The target is the bacterial protein GpW.

Target sequence: MTETLLELETRLVQAKEARHRLLTGTQEVTVSLHGYGSTTYTAANVDGLEKYIHELKTEIAKRTGTARRGIIRTSF

Starting antibody Fv, with heavy (H:) and light (L:) chains each numbered sequentially: VH: QVQLVQSGAEVKKPGASVKVSCKASGYIFTIYFINWVRQATGQGLEWMGGMLPDAGIVGYAQKFQGRVTMTTNTAISTAYMELSSLRSEDTAVYYCVRMNLLPLSRGPDSYLDPWGQGTLVTVSS VL: QSVLTQPPSASGTPGQRVTISCSGSSSNIGRYDVSWYQQLPGTAPKLLIYSKNKRASGVPDRFSGSKSGTSASLAIGGLQSEDEADYYCAAPDISTNARYVFGGGTRLTVL

In silico complex, binder last:
């Protein structure tokens, strides 16, 4: 609750980078999670990282008043 | 080599719209915010907004709210800024720039690098 | 009127040390670190300093930055003719959802 928007955005970028590394062959990545300490992810528990990314996006949308779908499309 | 390459100069009439493109290369497009900054002739830099590709996260400066739309096409690593209802005071060079967010271990921190080469938009009758 | 206040101009002779100030508030420089950008005539801005005092890659060590309270400073030692440019400070601003605010720019002339 006390994290600023910049802190939340930073965590989101770090989590997305960690997900990218796992999806492209890195065996494990360690991510600092606000309120959860540090967590090491592998392919076996990557669903936890996906959930965290979703939670971050949701909180950012609440803070910016953009809690709509948040879908940005360039083509269909 | 990390690069942002923008579309060419535009000349528009008042009331029209312009869409500037910014093609990124040399880095993972979807894990960095892209910002748009403009500079009128002889004036300073003005932040317009920024977005995180493929994430539904976008923020606009209040001054441009309602007139600006920032989008991406991640398949071609390209960001777009569209400004509508153009006025003569919108004549400026428009830059895209990558925002770098540093790890929180030293507190929140960011900087802007690299910058695109700029796109001159001239609004005149 | 820019949110961060810089002197509109500065000057020096080759070899001198010049400083450029940047004055902000508790919502920006007082909370976040500053970055500095050099803009040569007719070109895009280029990152010089980030995290208040760290030089970007390829930036000579005669460029340095500092921050105190709600103010920041860019120092250029051993001034050279190629340093003639516009210099901008920037920082995130919490009052605007952590978006960037810029100084008005300082035009440095090398005499």
């Amino acid at each position: 609750m006390t994290e600023t928007l910049l802190e939340l955005e930073t965590r989101l970028v770090q989590a997305k980078e960690a997900r990218h590394r796992l999806l492209t062959g890195t065996q494990e990545v360690t991510v600092s999670l606000h309120g959860y300490g540090s967590t090491t992810y592998t392919a076996a528990n990557v669903d936890g990282l996906e959930k965290y990314i979703h939670e971050l996006k949701t909180e950012i949308a609440k803070r910016t008043g953009t809690a709509r779908r948040g879908i940005i499309r360039t083509s269909f | 080599q990390v690069q942002l390459v923008q579309s060419g100069a535009e000349v528009k009439k008042p009331g029209a719209s312009v869409k500037v493109s910014c093609k990124a290369s040399g880095y993972i497009f979807t894990i960095y915010f892209i910002n748009w900054v403009r500079q009128a002739t002889g004036q300073g830099l003005e932040w317009m907004g920024g977005m995180l590709p493929d994430a539904g996260i976008v923020g606009y400066a209040q001054k441009f709210q309602g007139r600006v739309t920032m989008t991406t096409n991640t398949a071609i690593s390209t960001a777009y800024m569209e400004l509508s209802s153009l006025r003569s005071e919108d004549t400026a060079v428009y830059y895209c720039v990558r925002m770098n967010l540093l790890p929180l271990s030293r507190g929140p921190d960011s900087y802007l690098d690299p910058w695109g080469q700029g796109t001159l938009v001239t609004v005149s009758s | 009127q820019s949110v961060l206040t810089q002197p509109p101009s500065a000057s020096g002779t080759p070899g001198q040390r010049v400083t450029i100030s940047c004055s902000g508030s508790s919502s920006n420089i007082g909370r976040y670190d500053v970055s500095w950008y050099q803009q040569l005539p007719g070109t895009a801005p280029k990152l010089l300093i980030y995290s208040k005092n760290k030089r970007a890659s390829g930036v000579p060590d005669r460029f340095s930055g500092s921050k105190s309270g709600t103010s920041a400073s860019l120092a250029i030692g051993g001034l050279q003719s190629e340093d003639e440019a516009d210099y901008y400070c920037a920082a995130p601003d919490i009052s605007t959802n952590a978006r960037y605010v810029f100084g008005g720019g300082t035009r440095l002339t090398v005499l």

Every structure and every effect on binding described here was computed, not measured.

## Step 1: H:Ile28 and H:Met51

Changing H:isoleucine 28 to histidine and H:methionine 51 to valine left predicted affinity essentially unchanged. In CDR-H1, the histidine kept the isoleucine's packing against the target's His20 (target residues carry no prefix) and added a hydrogen bond to it. Neither residue at H:51 made steady contact, while H:Ile57 newly reached Lys57. The added contacts brought no evident benefit, and the starting design remained the incumbent.

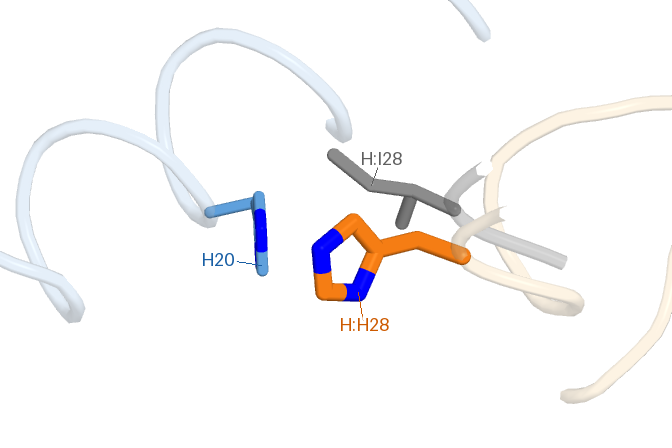
H:isoleucine 28 to histidine beside His20, with the old side chain gray, the new one orange and the target blue. Throughout, dashed lines are the polar contacts of just the one model drawn; a bond that most other predictions lack is treated as absent in the text.

## Step 2: L:Ile94

With L:isoleucine 94 changed to leucine, the design ranked level with the incumbent and was not kept. Both isomers packed from CDR-L3 against Thr4, in a target loop. The pose shifted and H:Ile57 again met Lys57, but the branching of this side chain seemed to matter little.

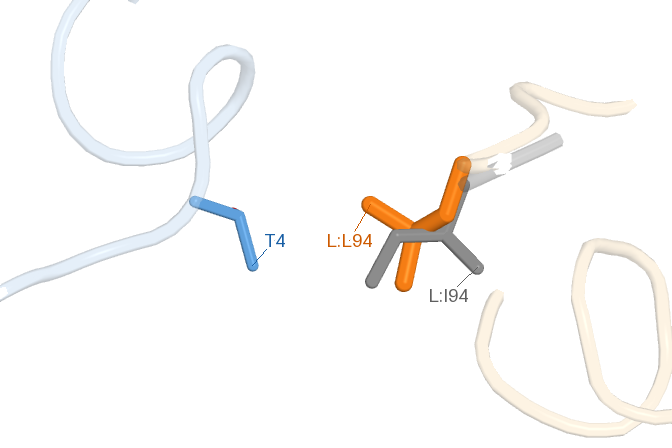
L:isoleucine 94 to leucine beside Thr4.

## Step 3: H:Pro53 and H:Ile57

Substituting H:proline 53 to asparagine and H:isoleucine 57 to asparagine was expected to hurt, and the pair was dropped. The model could not place the variant reliably. In CDR-H2, the proline had only grazed Lys16, while the isoleucine had packed on Ile60. Either a looser loop or a polar amide facing that hydrophobic side chain could have been responsible.

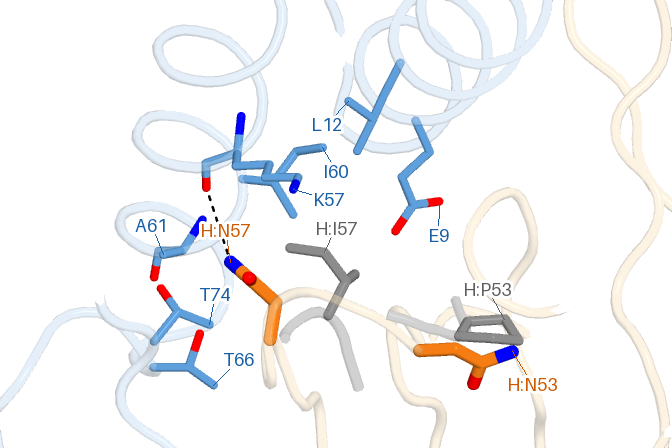
H:proline 53 to asparagine and H:isoleucine 57 to asparagine, with target residues including Leu12, Lys57 and Ile60.

## Step 4: H:Leu52, H:Ala55 and H:Pro103

Three substitutions came together: H:leucine 52 to glutamine, H:alanine 55 to isoleucine and H:proline 103 to glycine. Predicted affinity increased, making this the incumbent.

The alanine had scarcely reached Lys16 and Lys57, whereas H:Ile55 packed on Lys57, Ile60 and Ala61, a helical patch suited to a larger aliphatic group. H:Gln52 kept the leucine's contact with Leu12 but gave up packing on Val13 and Lys16. In CDR-H3, H:Gly103 brushed Thr10 and Gln14, where the proline had made no steady contact. The pose shifted too: H:Ile57 left Ile60, and H:Tyr32 came to pack on Val13 and Glu17, hydrogen bonding to the latter. No single substitution could be credited.

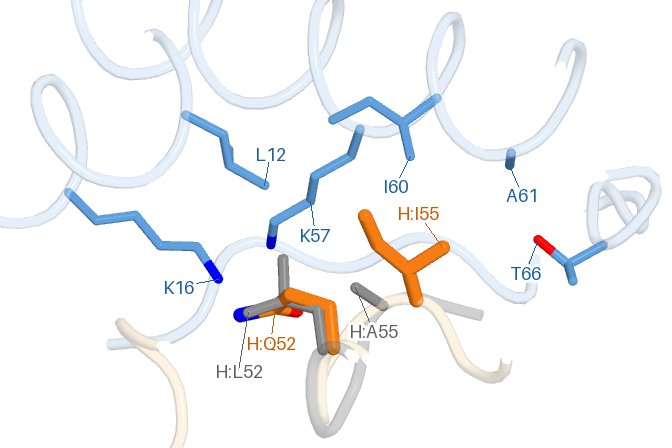
H:alanine 55 to isoleucine and H:leucine 52 to glutamine near Leu12, Lys57, Ile60 and Ala61, with the old binder laid onto the new pose.

## Step 5: H:Asp54

H:aspartate 54 to proline made the design far less likely to bind, by the model, and was rejected. The aspartate had formed salt bridges with Lys16 and Lys57, packed on Lys57 and hydrogen bonded to Ser75. With proline, no trustworthy pose emerged. Losing the charge between the lysines was a likely cause, though proline might also have distorted CDR-H2.

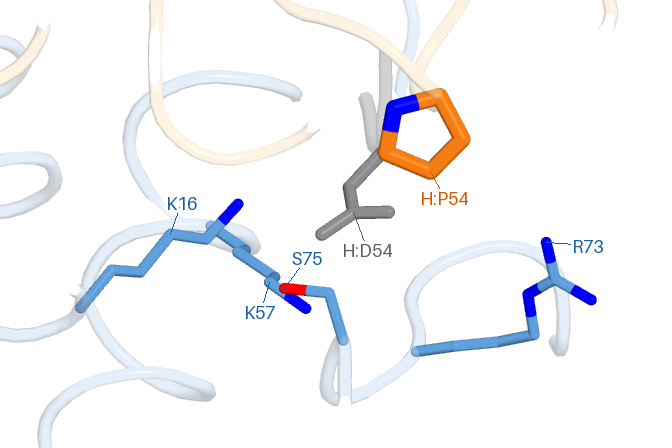
H:aspartate 54 to proline near Lys16, Lys57 and Ser75, with the variant laid onto the earlier pose.

## Step 6: H:Asp54 and H:Leu104

The variant with H:aspartate 54 to alanine and H:leucine 104 to serine ranked far lower and was discarded. Its placement was uncertain. Alanine could not pair with the lysines, and the small, polar serine was a poor replacement for a CDR-H3 leucine that had lain against Thr10, Arg11 and Gln14. Either loss might have sufficed.

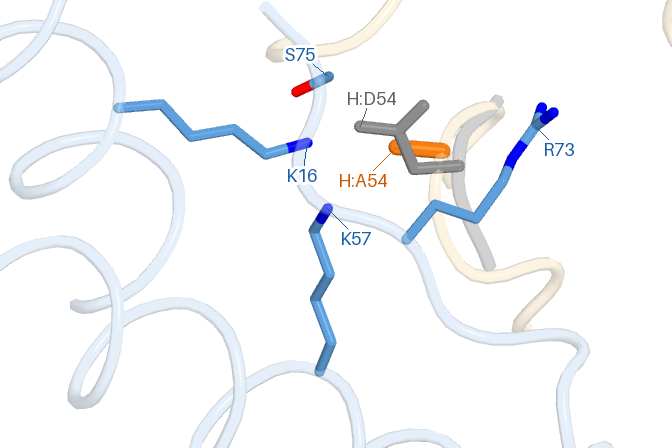
H:aspartate 54 to alanine near Lys16 and Lys57, with the variant laid onto the earlier pose.

## Step 7: H:Tyr32, H:Asp54 and H:Gly107

After H:tyrosine 32 to aspartate, H:aspartate 54 to threonine and H:glycine 107 to tyrosine, predicted affinity decreased sharply, so the incumbent stood. There was no dependable pose to inspect. The lysines' partner was again missing, and an acid replaced the ring that had packed on Val13 and bonded to Glu17, inviting repulsion from that glutamate. The glycine had made no steady contact.

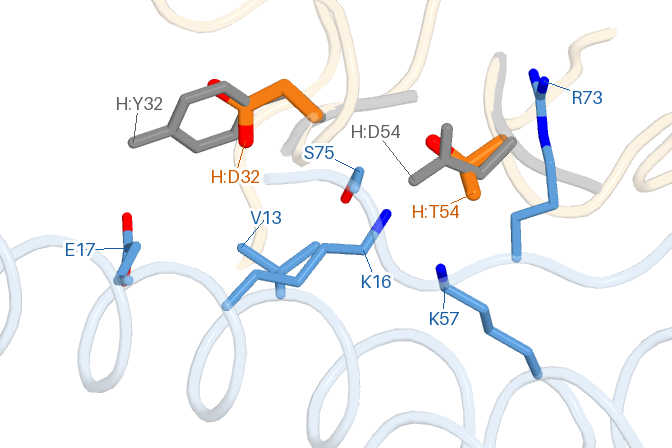
H:tyrosine 32 to aspartate and H:aspartate 54 to threonine near Val13, Lys16, Glu17 and Lys57, with the variant laid onto the earlier pose.

## Step 8: H:Ile28 and H:Leu101

H:isoleucine 28 to threonine with H:leucine 101 to phenylalanine was expected to help, and both were carried forward. In CDR-H3, the phenylalanine met the same helical surface as the leucine (Leu6, Glu9, Thr10 and Val13), and its broader ring may have covered it better. H:Thr28 largely let go of His20, which H:Ile31 now packed against. The two contributions could not be separated.

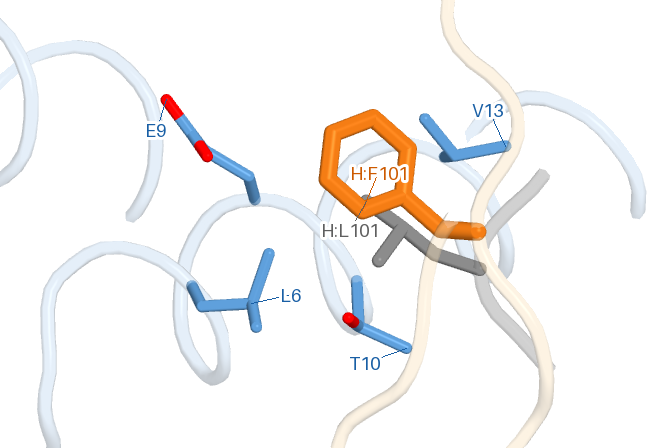
H:leucine 101 to phenylalanine against Leu6, Glu9, Thr10 and Val13.

## Step 9: H:Asp54 and H:Ile57

Combining H:aspartate 54 to asparagine with H:isoleucine 57 to phenylalanine ranked far lower, and neither was retained. The model found no convincing arrangement. Asparagine has nearly the aspartate's shape but cannot form its salt bridge with Lys16, which again pointed to charge. However, H:Ile57 had hydrogen bonded to Thr66 through its backbone, and a bulky ring might have displaced that segment.

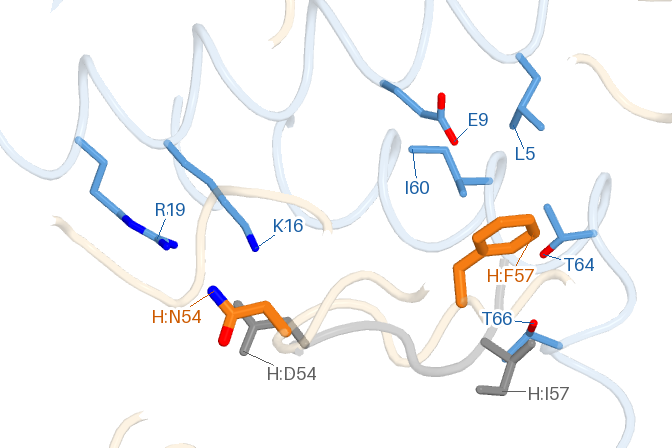
H:aspartate 54 to asparagine and H:isoleucine 57 to phenylalanine near Lys16, Ile60 and Thr66, with the variant laid onto the earlier pose.

## Step 10: H:Asp109

H:aspartate 109 to glutamate was expected neither to help nor to hurt, and the incumbent stayed. This CDR-H3 acid traded a glancing contact with Leu6 for one with Thr10, and the H:Ile57 backbone bond to Thr66 disappeared. Such a peripheral position apparently accepted either chain length.

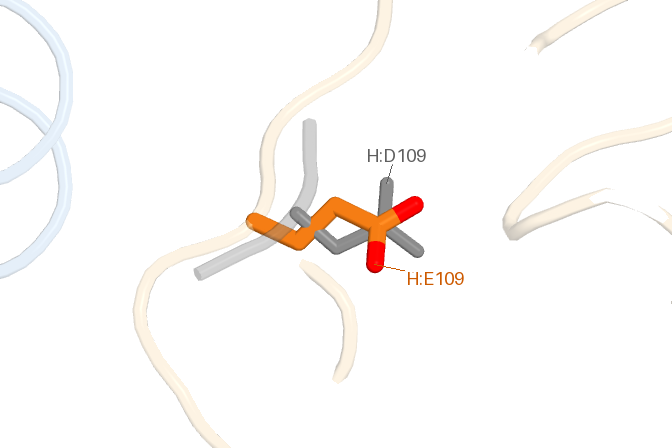
H:aspartate 109 to glutamate, with the old binder laid onto the new pose and no target residue close enough to draw.

## Step 11: H:Thr30 and H:Ile31

With H:threonine 30 to valine and H:isoleucine 31 to leucine, predicted affinity decreased steeply, and the variant was set aside. It could not be docked with confidence. The threonine's backbone had hydrogen bonded to Lys16, and the isoleucine had packed on Lys16, Glu17 and His20. That such modest changes cost so much suggested a closely fitted stretch of CDR-H1.

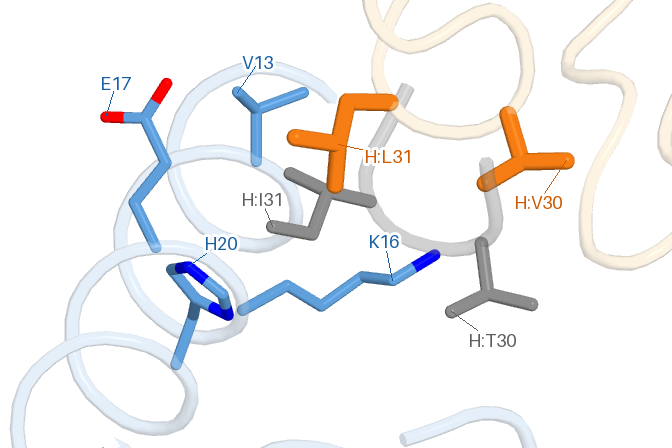
H:threonine 30 to valine and H:isoleucine 31 to leucine near Lys16, Glu17 and His20.

## Step 12: H:Leu102 and H:Ser110

H:leucine 102 to isoleucine and H:serine 110 to alanine gave a design more likely to bind, by the model, and it became the incumbent. Before and after, these CDR-H3 positions only skimmed Thr10 and Leu6, respectively, and H:Gln52 actually lost a hydrogen bond to Lys16. The contacts did not explain the gain.

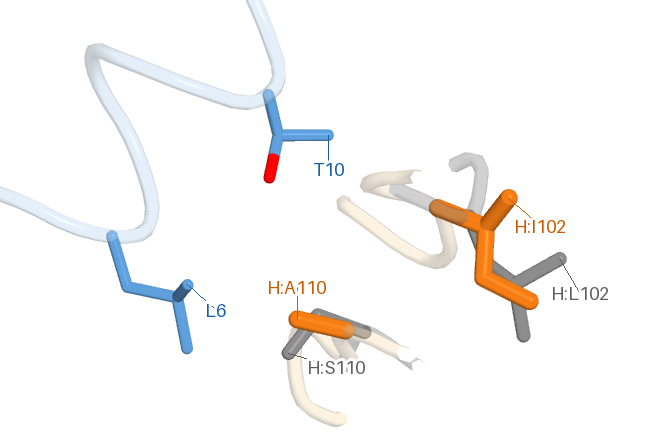
H:leucine 102 to isoleucine and H:serine 110 to alanine near Thr10 and Leu6.

## Step 13: H:Leu104, L:Tyr32 and L:Pro92

Together, H:leucine 104 to valine, L:tyrosine 32 to threonine and L:proline 92 to isoleucine were expected to hurt badly and were not adopted. The pose became unreliable. The leucine had packed on Glu7, Thr10 and Arg11, and both light-chain rings on Leu6. Shortening two side chains and replacing the proline probably undermined the fit around this end of the helix.

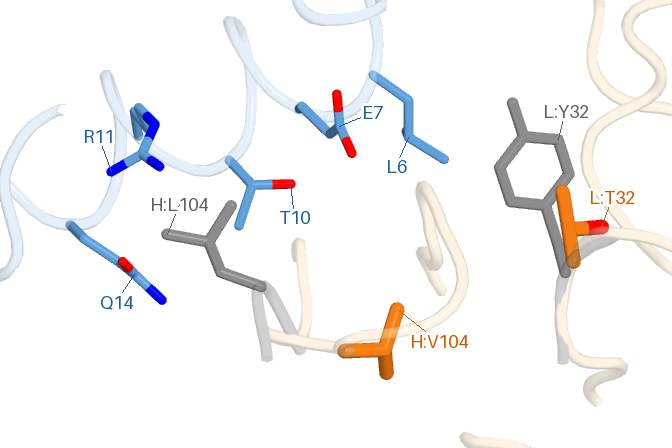
H:leucine 104 to valine and L:tyrosine 32 to threonine near Leu6, Glu7, Thr10 and Arg11, with the variant laid onto the earlier pose.

## Step 14: H:Gln52 and H:Phe101

Reverting H:glutamine 52 to leucine while changing H:phenylalanine 101 to valine ranked far below the incumbent, which was kept. No well-defined complex resulted. The glutamine had packed on Leu12, as leucine did in the starting design. Suspicion therefore fell more on valine, probably too short to cover Leu6, Glu9 and Thr10 as the ring had, although it was never tested alone.

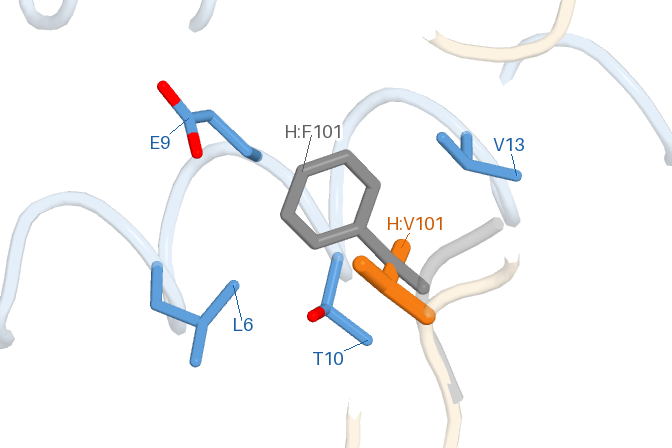
H:phenylalanine 101 to valine beside Leu6, Glu9, Thr10 and Val13.

## Step 15: L:Ile94

L:isoleucine 94 to aspartate increased predicted affinity and was carried forward. By then the isoleucine only grazed Thr4; the aspartate made no steady contact, and H:Pro108 stopped packing on Glu7. No new contact accounted for the result. A largely exposed position may simply have suited a charged group better than either aliphatic isomer.

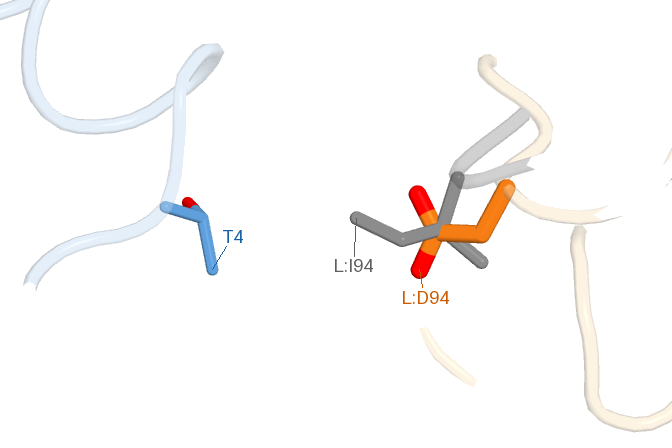
L:isoleucine 94 to aspartate near Thr4.

## Step 16: H:Pro108

H:proline 108 to isoleucine left the ranking about the same and was not kept. The proline had packed on Leu6, whereas the isoleucine packed on Glu7, apparently an even exchange for CDR-H3.

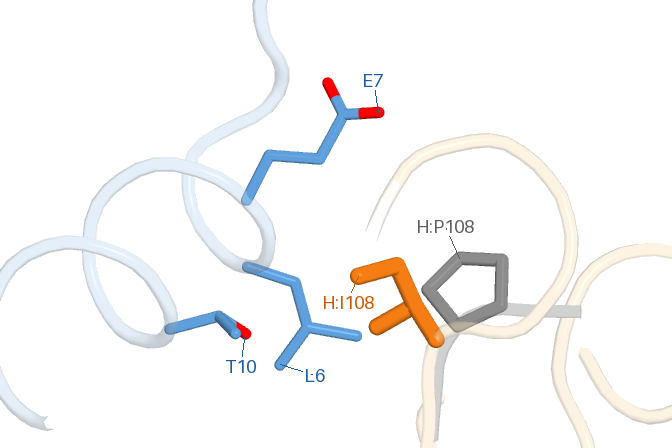
H:proline 108 to isoleucine near Leu6, Glu7 and Thr10.

## The resulting design

The best design came from step 15 and carried the substitutions of steps 4, 8, 12 and 15. It ranked far above the start, with a confidently predicted interface.

Final sequence: VH: QVQLVQSGAEVKKPGASVKVSCKASGYTFTIYFINWVRQATGQGLEWMGGMQPDIGIVGYAQKFQGRVTMTTNTAISTAYMELSSLRSEDTAVYYCVRMNFIGLSRGPDAYLDPWGQGTLVTVSS VL: QSVLTQPPSASGTPGQRVTISCSGSSSNIGRYDVSWYQQLPGTAPKLLIYSKNKRASGVPDRFSGSKSGTSASLAIGGLQSEDEADYYCAAPDDSTNARYVFGGGTRLTVL

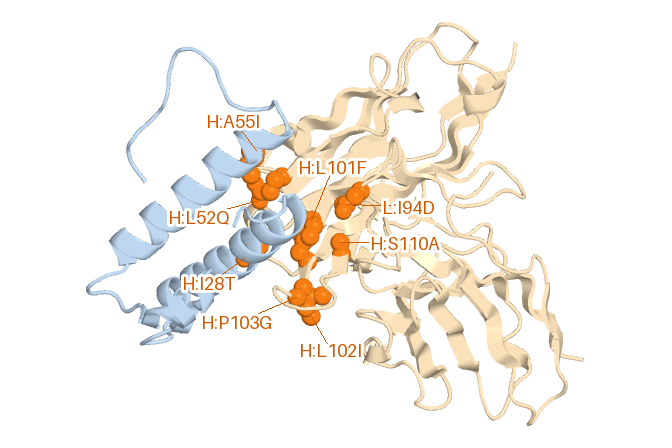
The final complex, with the target pale blue, the binder pale orange and side chains that differ from the start as orange spheres.

## What GpW wants from a binder

The predictions favored broad packing along the helix from Leu5 to His20. H:Phe101 and H:Leu104 covered the stretch around Thr10, while L:Tyr32, L:Pro92 and H:Pro108 gathered on Leu6. Further along, the aromatics H:Phe33 and H:Tyr32 met Val13, H:Gln52 met Leu12, and H:Ile31 lay against Lys16, Glu17 and His20. On the other helical patch, the favored design placed aliphatic groups, with H:Ile55 on Lys57, Ile60 and Ala61, and H:Val58 on Thr64.

Polar partners completed the modelled interface: H:Asp54 paired with Lys16 and Lys57, L:Arg99 paired with Glu9, and H:Tyr32 hydrogen bonded to Glu17. The clearest preference was for aspartate at H:54, since every variant lacking it ranked far lower.

The predictions also argued against shrinking H:101, H:104 or L:32, placing an acid at H:32, or disturbing H:30, H:31, H:53 and H:57, although all those warnings came from combined substitutions. H:28, H:108, H:109 and L:94 were more tolerant, with aspartate favored at L:94.